# Fitting a minibinder to a YigZ family protein

This site on a YigZ family protein posed a problem of mixed chemistry. A strand edge offered backbone hydrogen bonds, nonpolar side chains lay beside it, and acidic residues flanked both. How should a 64-residue minibinder cover such a surface?

The target sequence: MQTSYKTVYAGGTSEIIEKKSRFIATVIPIKSEEEALSFIEQMKKKNWDASHNCSAYVLGLNQELQRCSDDGEPSKTAGRPMLDILLGEGIHNTAVVVTRYFGGTLLGTGGLVRAYQSAAKEGLANSIIIEKHFGKQYEITTDYNGIGKLQYIAGTMNLTILSTDYTDIVKATLLIPPDAFGSFQKKITEATNGRAVMEELADVYYAFLDQEILIENA

The starting binder: DDDEGVIVTLSVYVKDDRGEWEPYETLASRGRDTRRARIRRIRRVHRRFGDNAYVQITRERVAR

In silico complex, binder last:
């Protein structure tokens, strides 16, 4: 299973001008090819007076679905360069449309490639990009003596405690990456003399944004 | 730089009954020290609409 991937949380826009042509990038997160195609068609409708609405999008945990379109530009001068930017930045589940208004001066093939890549790059730079990590939620049941040890272990291992519920027993929910599970289990078992009980709750993807945590089911 | 404004606009789009993205809300703010407020707003949108919304960020320099 993929351990982490980058995606767009909120898509940015950009505009660059090259030899009087305007190149306007619009970045959007997508969850399916249907969403990407729908968005591309809406952009073509919205920008009906544009010379081109070129696109690229990438889907899947391994970027396995990759598509692009030159929309009337010379072959491989727009869509492919934009797709290469998404792939090179390691971006997943994202579409980019670059809308061009022709300015009257030809750029040549190399100029087009550079302009489309520059626009896509700036659109991504204006986006909020997050890195999602795969992990598992665990409920750890322990006593009041054990919770302090759990907090210490989680702190030293840089693990997130999502919540703690104090009743006659203590139940803490932790977010544990797969590569940390064995070490954490060993440490908490030793610290609590085997009294702590761990129960797996869910597989999740999580990301940190401004010291807040975003969680979704995997 | 000092006298130029950068307007940062959040454009919220929500899916309609046909699955098409429709404008829902546009929120403009001055750019420099409002990142945290923008993120809080985007989180609120996602909490309310889940996967049925997306937020677009546009930066625009305002002429003097």
């Amino acid at each position: 299973m993929q351990t982490s991937y980058k995606t767009v949380y909120a898509g940015g826009t950009s505009e660059i001008i090259e030899k009087k042509s305007r190149f306007i990038a619009t970045v959007i997160p997508i969850k399916s090819e249907e969403e990407a195609l729908s968005f591309i068609e809406q952009m073509k409708k919205k920008n009906w007076d544009a010379s081109h609405n070129c696109s690229a999008y990438v889907l899947g945990l391994n970027q396995e679905l990759q598509r692009c379109s030159d929309d009337g530009e010379p072959s491989k001068t727009a869509g492919r360069p934009m797709l290469d930017i998404l792939l090179g930045e390691g971006i997943h589940n994202t579409a980019v449309v670059v809308t061009r208004y022709f300015g009257g001066t030809l750029l040549g093939t190399g100029g087009l490639v550079r302009a489309y890549q520059s626009a896509a790059k700036e659109g991504l730079a204006n986006s909020i990009i997050i890195e999602k990590h795969f992990g598992k939620q665990y409920e750890i049941t322990t006593d009041y003596n054990g919770i302090g040890k759990l907090q210490y272990i989680a702190g030293t291992m840089n693990l997130t405690i999502l919540s703690t519920d104090y009743t006659d027993i203590v139940k803490a929910t932790l977010l544990i990456p797969p590569d940390a599970f064995g070490s954490f289990q060993k440490k908490i078992t030793e610290a609590t003399n085997g009294r702590a009980v761990m129960e797996e709750l869910a597989d999740v993807y999580y990301a940190f944004l401004d010291q807040e945590i975003l969680i979704e089911n995997a | 730089d000092d006298d130029e404004g950068v307007i940062v606009t959040l454009s919220v789009y929500v899916k309609d009954d046909r699955g098409e993205w429709e404008p829902y809300e546009t929120l403009a703010s001055r750019g420099r020290d409002t990142r945290r407020a923008r993120i809080r707003r985007i989180r609120r949108v996602h909490r309310r609409f889940g996967d049925n919304a997306y937020v677009q960020i546009t930066r625009e320099r305002v002429a003097r």

Every structure and every shift in binding described here came from computation, not from experiment.

At the start, the binder's third strand paired with target G11 and T13 through the backbones of V55 and I57. Its helix lay against target Y9, A10, L209 and L214, with salt bridges to D210 and E212. Its first two strands reached E35 and Q42 on a target helix. A script chose the mutations, and each variant was built on the running best and compared with it.

## G19Y and I39V

The first variant combined G19Y in the binder's second strand with I39V in its helix, and by the model it was about as likely to bind as the start. Position 19 gained a backbone hydrogen bond to target S38, which it had only grazed. The shorter valine kept target L209 but lost D210. These small changes may have cancelled, and neither mutation was kept.

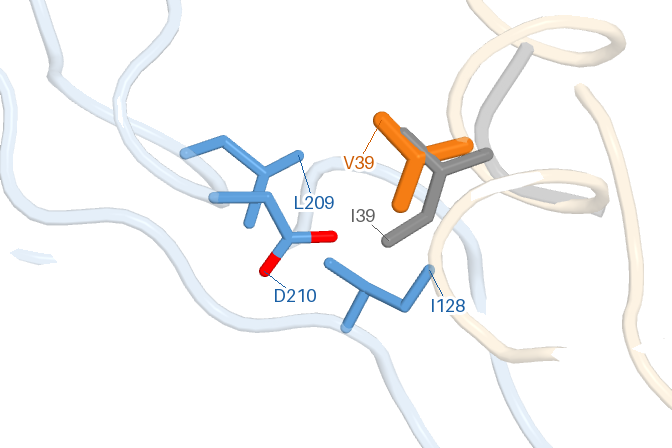
Binder mutation I39V, with the old side chain in gray, the new one in orange, and target I128, L209 and D210 in blue. The close-ups each come from a single predicted structure, whose polar contacts are dashed; some don't hold up in repeat predictions, and the text doesn't count them.

## V55Q and I57A

V55Q and I57A, both in the binder's third strand, made predicted binding far less likely. The original residues had supplied the backbone pairing, and I57 had also rested against target A10 and I128. The model could no longer place the binder reliably. Alanine may have removed nonpolar support for the pairing, though the polar glutamine could also have been responsible.

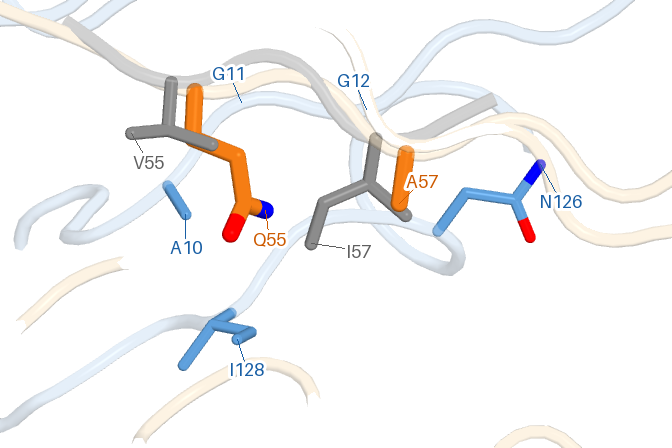
Binder mutations I57A and V55Q, with target A10, G11, G12, N126 and I128.

## R43P

With R43P alone in its helix, the binder was far less likely to bind, by the model. The arginine had formed a salt bridge with target E212 and lain against L214, whereas the variant had no dependable docking position. Proline lacks both the charge and the backbone NH that a helix uses, so the damage could have come from lost contacts, a distorted helix, or both.

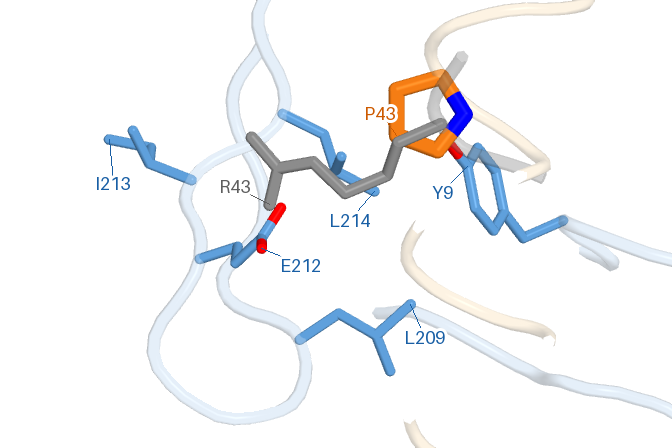
Binder mutation R43P, with target Y9, L209, E212, I213 and L214.

## I39E and I57V

Pairing I39E in the helix with I57V in the third strand sharply lowered the modelled likelihood of binding. Binder I39 had touched target L209 and D210, and I57 had touched A10 and I128. The new arrangement was too uncertain to read. A glutamate beside a leucine and an aspartate would plausibly suffer from burial and repulsion, but its effect could not be separated from the shortening at position 57.

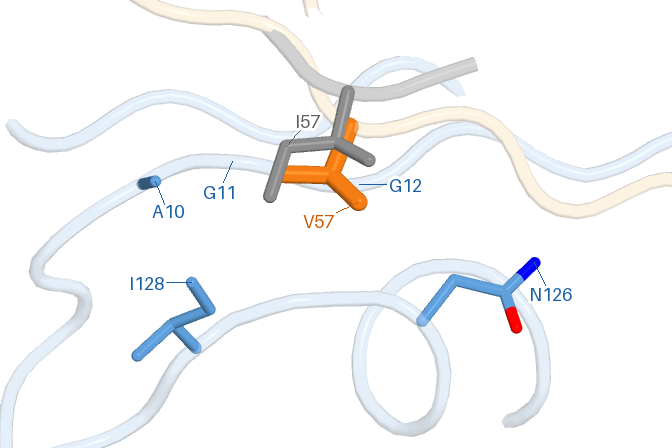
Binder mutation I57V, with target A10, G11, G12, N126 and I128.

## W21L and T58H

W21L in the second strand and T58H in the third left the predicted chance of binding about where it was. Leucine gave up the backbone hydrogen bond to target Q42 and only brushed that residue. Histidine preserved a hydrogen bond to target T13 and added packing there, while binder R59 lost its bond to the backbone of target N126. The start remained the running best.

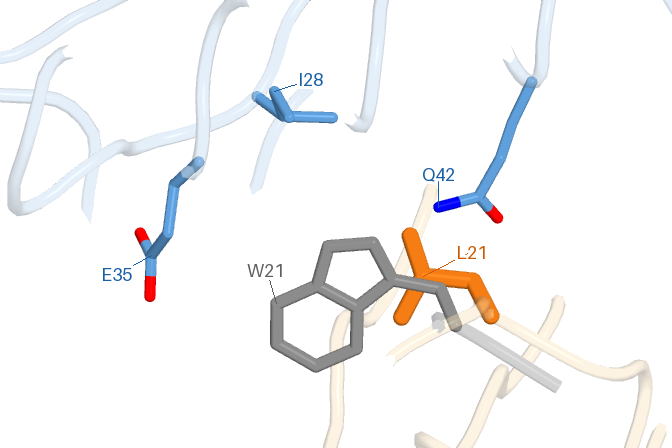
Binder mutation W21L, with target I28, E35 and Q42.

## E20N and R36L

A variant carrying E20N in the second strand and R36L in the helix was no more or less likely to bind, by the model. Position 20 stayed at the fringe of target Q42. Binder R36 had scarcely reached target D210, and the leucine instead leaned on E212. That glutamate gained a salt bridge from binder R40 but lost packing from R43, suggesting an even exchange. Neither mutation went forward.

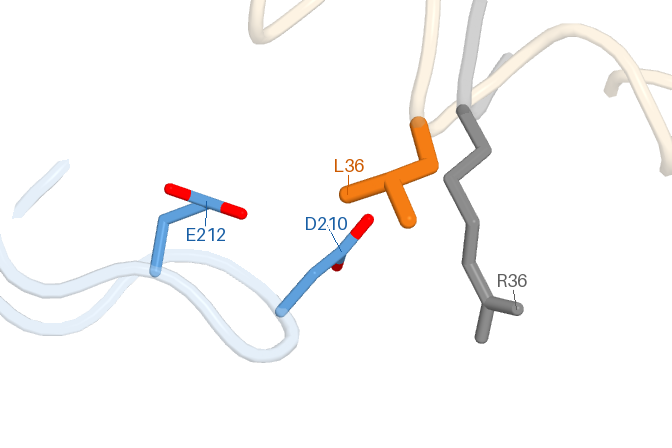
Binder mutation R36L, with target D210 and E212.

## E20V and D33S

E20V in the second strand, together with D33S in a loop, made binding more likely in the model. The contacts did not explain why. Valine, like glutamate, only skimmed target Q42, position 33 had no lasting contact before or after, and binder I42 lost touch with target A10. Removing two negative charges may have helped against an acidic site, though neither mutation was tested alone. This variant became the running best.

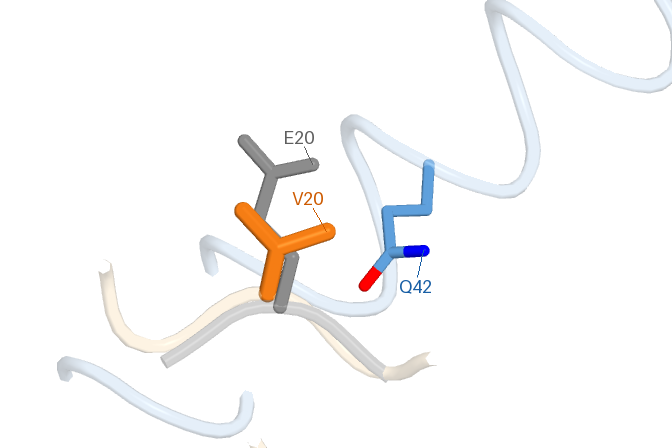
Binder mutation E20V, with target Q42.

## Q56L

The single mutation Q56L, in the third strand, raised the predicted likelihood of binding. Glutamine had rested on target T13 alone, while leucine spread across G11, G12, T13 and T26. Glycines leave a strand's surface open, and a branched nonpolar side chain probably covered it better than an amide did.

Elsewhere, binder W21 shifted its packing from target Q42 to F39, binder I42 regained target A10, and binder H46 formed a hydrogen bond to the backbone of target Y9. Q56L was carried forward.

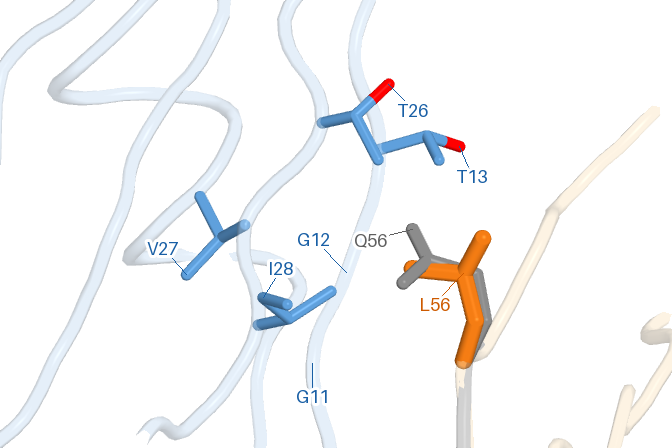
Binder mutation Q56L, with target G11, G12, T13, T26, V27 and I28.

## W21F and I39L

Next came W21F in the second strand and I39L in the helix, and the model judged this variant more likely to bind. The smaller ring retained contact with target E35 and the backbone hydrogen bond to Q42, but let go of target F39. Leucine met target L209 and D210 just as isoleucine had, and binder G19 lost a backbone bond to target S38. With no new contact to account for the gain, a subtler improvement in fit was only a guess. Both mutations joined the running best.

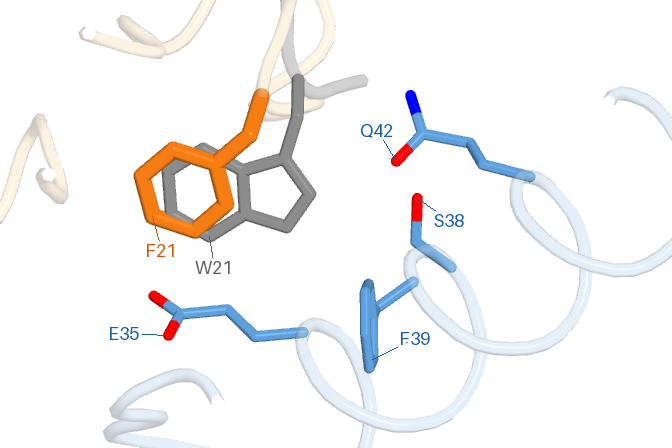
Binder mutation W21F, with target E35, S38, F39 and Q42.

## F21L

On its own, F21L in the second strand made little difference to the modelled chance of binding. Leucine sat against target F39 and Q42 instead of E35 and kept the backbone bond to Q42. Other contacts came and went: binder Y54 gained a hydrogen bond to target E35, for example, while binder L39 lost target L209. An aromatic ring therefore seemed optional here, although F21 stayed.

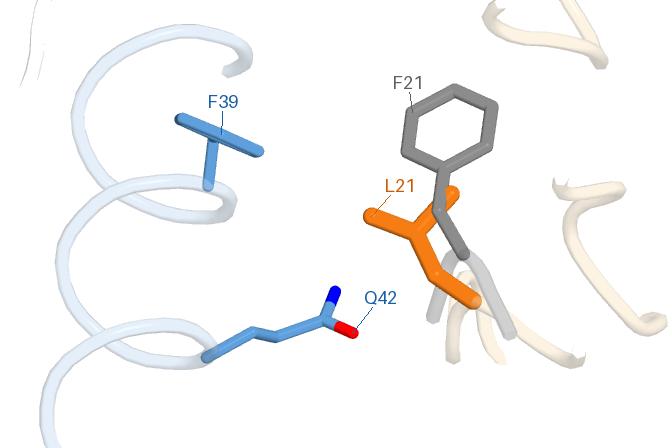
Binder mutation F21L, with the old binder overlaid on the new pose beside target F39 and Q42.

## K15S and F21M

K15S in the first strand and F21M in the second gave a binder that was less likely to bind, by the model. Serine replaced the salt bridge to target E35 with a hydrogen bond. Methionine kept phenylalanine's partners and added target F39 and a backbone bond to S38. Binder D51 and Y54 gained hydrogen bonds too, but in the helix, I42 lost target A10 and H46 lost its bond to the backbone of target Y9. The losses may have outweighed the additions, and the variant was dropped.

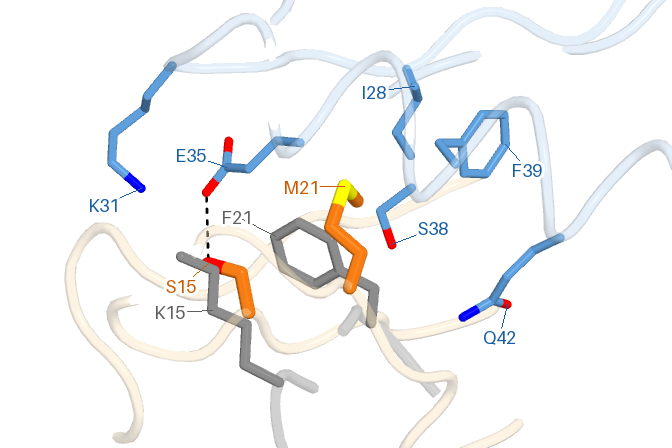
Binder mutations F21M and K15S, with target I28, K31, E35, S38, F39 and Q42.

## T58S

After T58S in the third strand, predicted binding was about as likely as before. In the running best, threonine made only glancing contact with target T13, and serine settled against it more fully. Threonine's extra methyl group apparently mattered little, and the mutation was not kept.

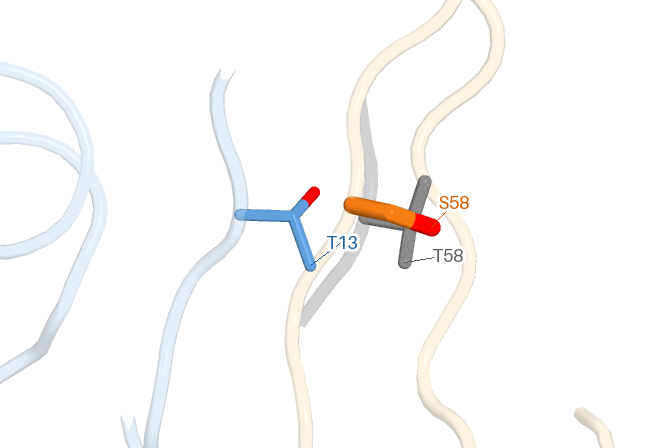
Binder mutation T58S, with target T13.

## D3E

D3E, in the loop at the binder's amino terminus, left the computed likelihood of binding essentially unchanged. Neither residue held a contact with the target, and the extra methylene preserved the charge, so the interface presumably had little to respond to. D3 stayed.

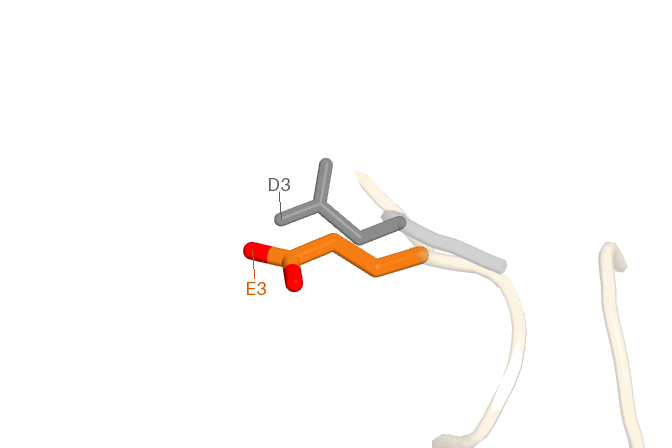
Binder mutation D3E, with no target residue near enough to draw.

## K15W and V20S

The model found a variant with K15W in the first strand and V20S in the second about as likely to bind as the running best. Tryptophan gave up the salt bridge but lay across target E34, E35 and S38. Serine, like valine, only grazed target S38 and Q42. Binder D51 and N52 gained hydrogen bonds to target K31, while binder R59 lost its bond to target N126. Broader packing may have offset the missing charge in a way that the small S15 could not. Neither mutation was retained.

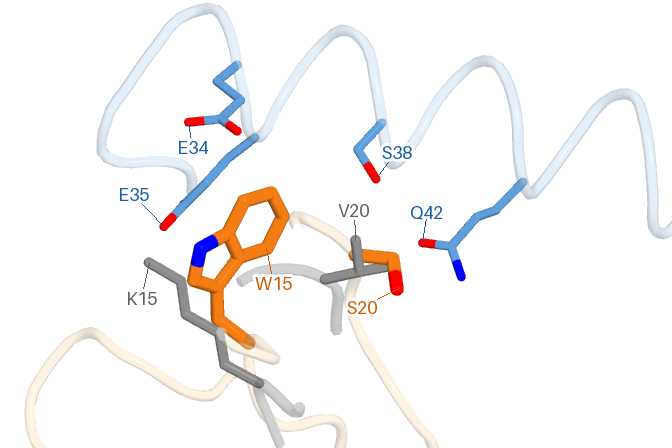
Binder mutations K15W and V20S, with target E34, E35, S38 and Q42.

## G31A

The loop mutation G31A did not appreciably move the predicted chance of binding. Neither glycine nor alanine engaged the target steadily. Binder R35 lost its packing against target D210 at no evident cost, and the running best stood.

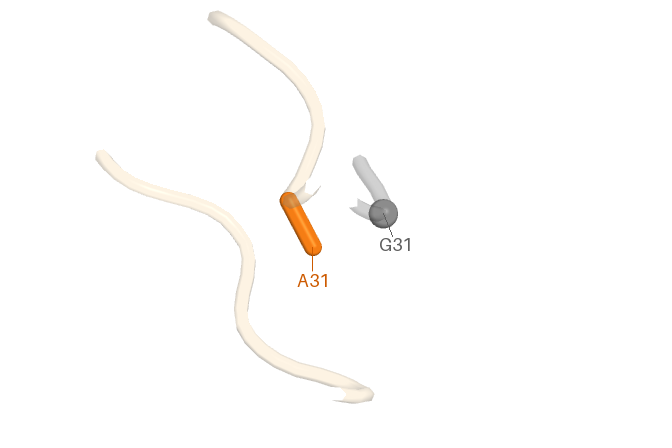
Binder mutation G31A, with no target residue close enough to show.

## The resulting design

The best design overall carried E20V, W21F, D33S, I39L and Q56L. By the model, it was far more likely to bind than the start, and its interface was predicted with confidence.

Its sequence: DDDEGVIVTLSVYVKDDRGVFEPYETLASRGRSTRRARLRRIRRVHRRFGDNAYVLITRERVAR

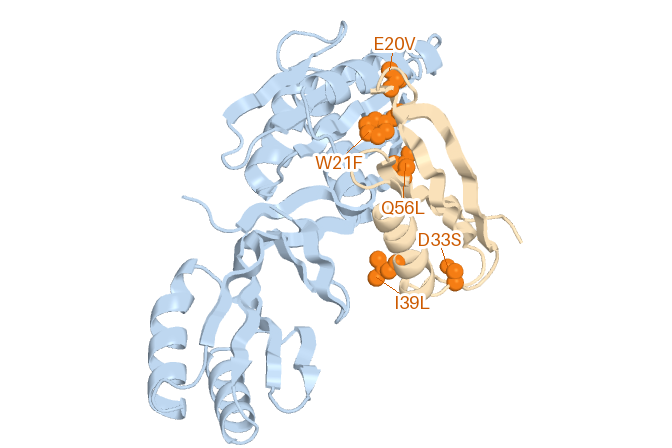
The whole final complex, with the target in pale blue, the binder in pale orange, and side chains that differ from the start as orange spheres.

## What the target wanted from a binder

The predictions favored a binder strand paired with target G11 and T13 and furnished with nonpolar side chains: V55, L56 and I57, with Y54 alongside on target I28 and P29. Leucine at 56 was the only gain traced to a single mutation. They also favored an intact binder helix, with L39 against target L209, I42 and H46 against Y9, and R35 and R43 answering the charges of D210 and E212.

Facing the target helix, the predictions allowed more freedom. Binder position 21 accepted phenylalanine or leucine, and position 15 accepted lysine or, alongside V20S, tryptophan. Neutral residues at binder positions 20 and 33 were favored as a pair, for uncertain reasons.

The changes to avoid, by the model, were proline at binder position 43 and shrinking I57 while adding either glutamine at 55 or glutamate at 39. Combining S15 with M21 was also disfavored, though less severely.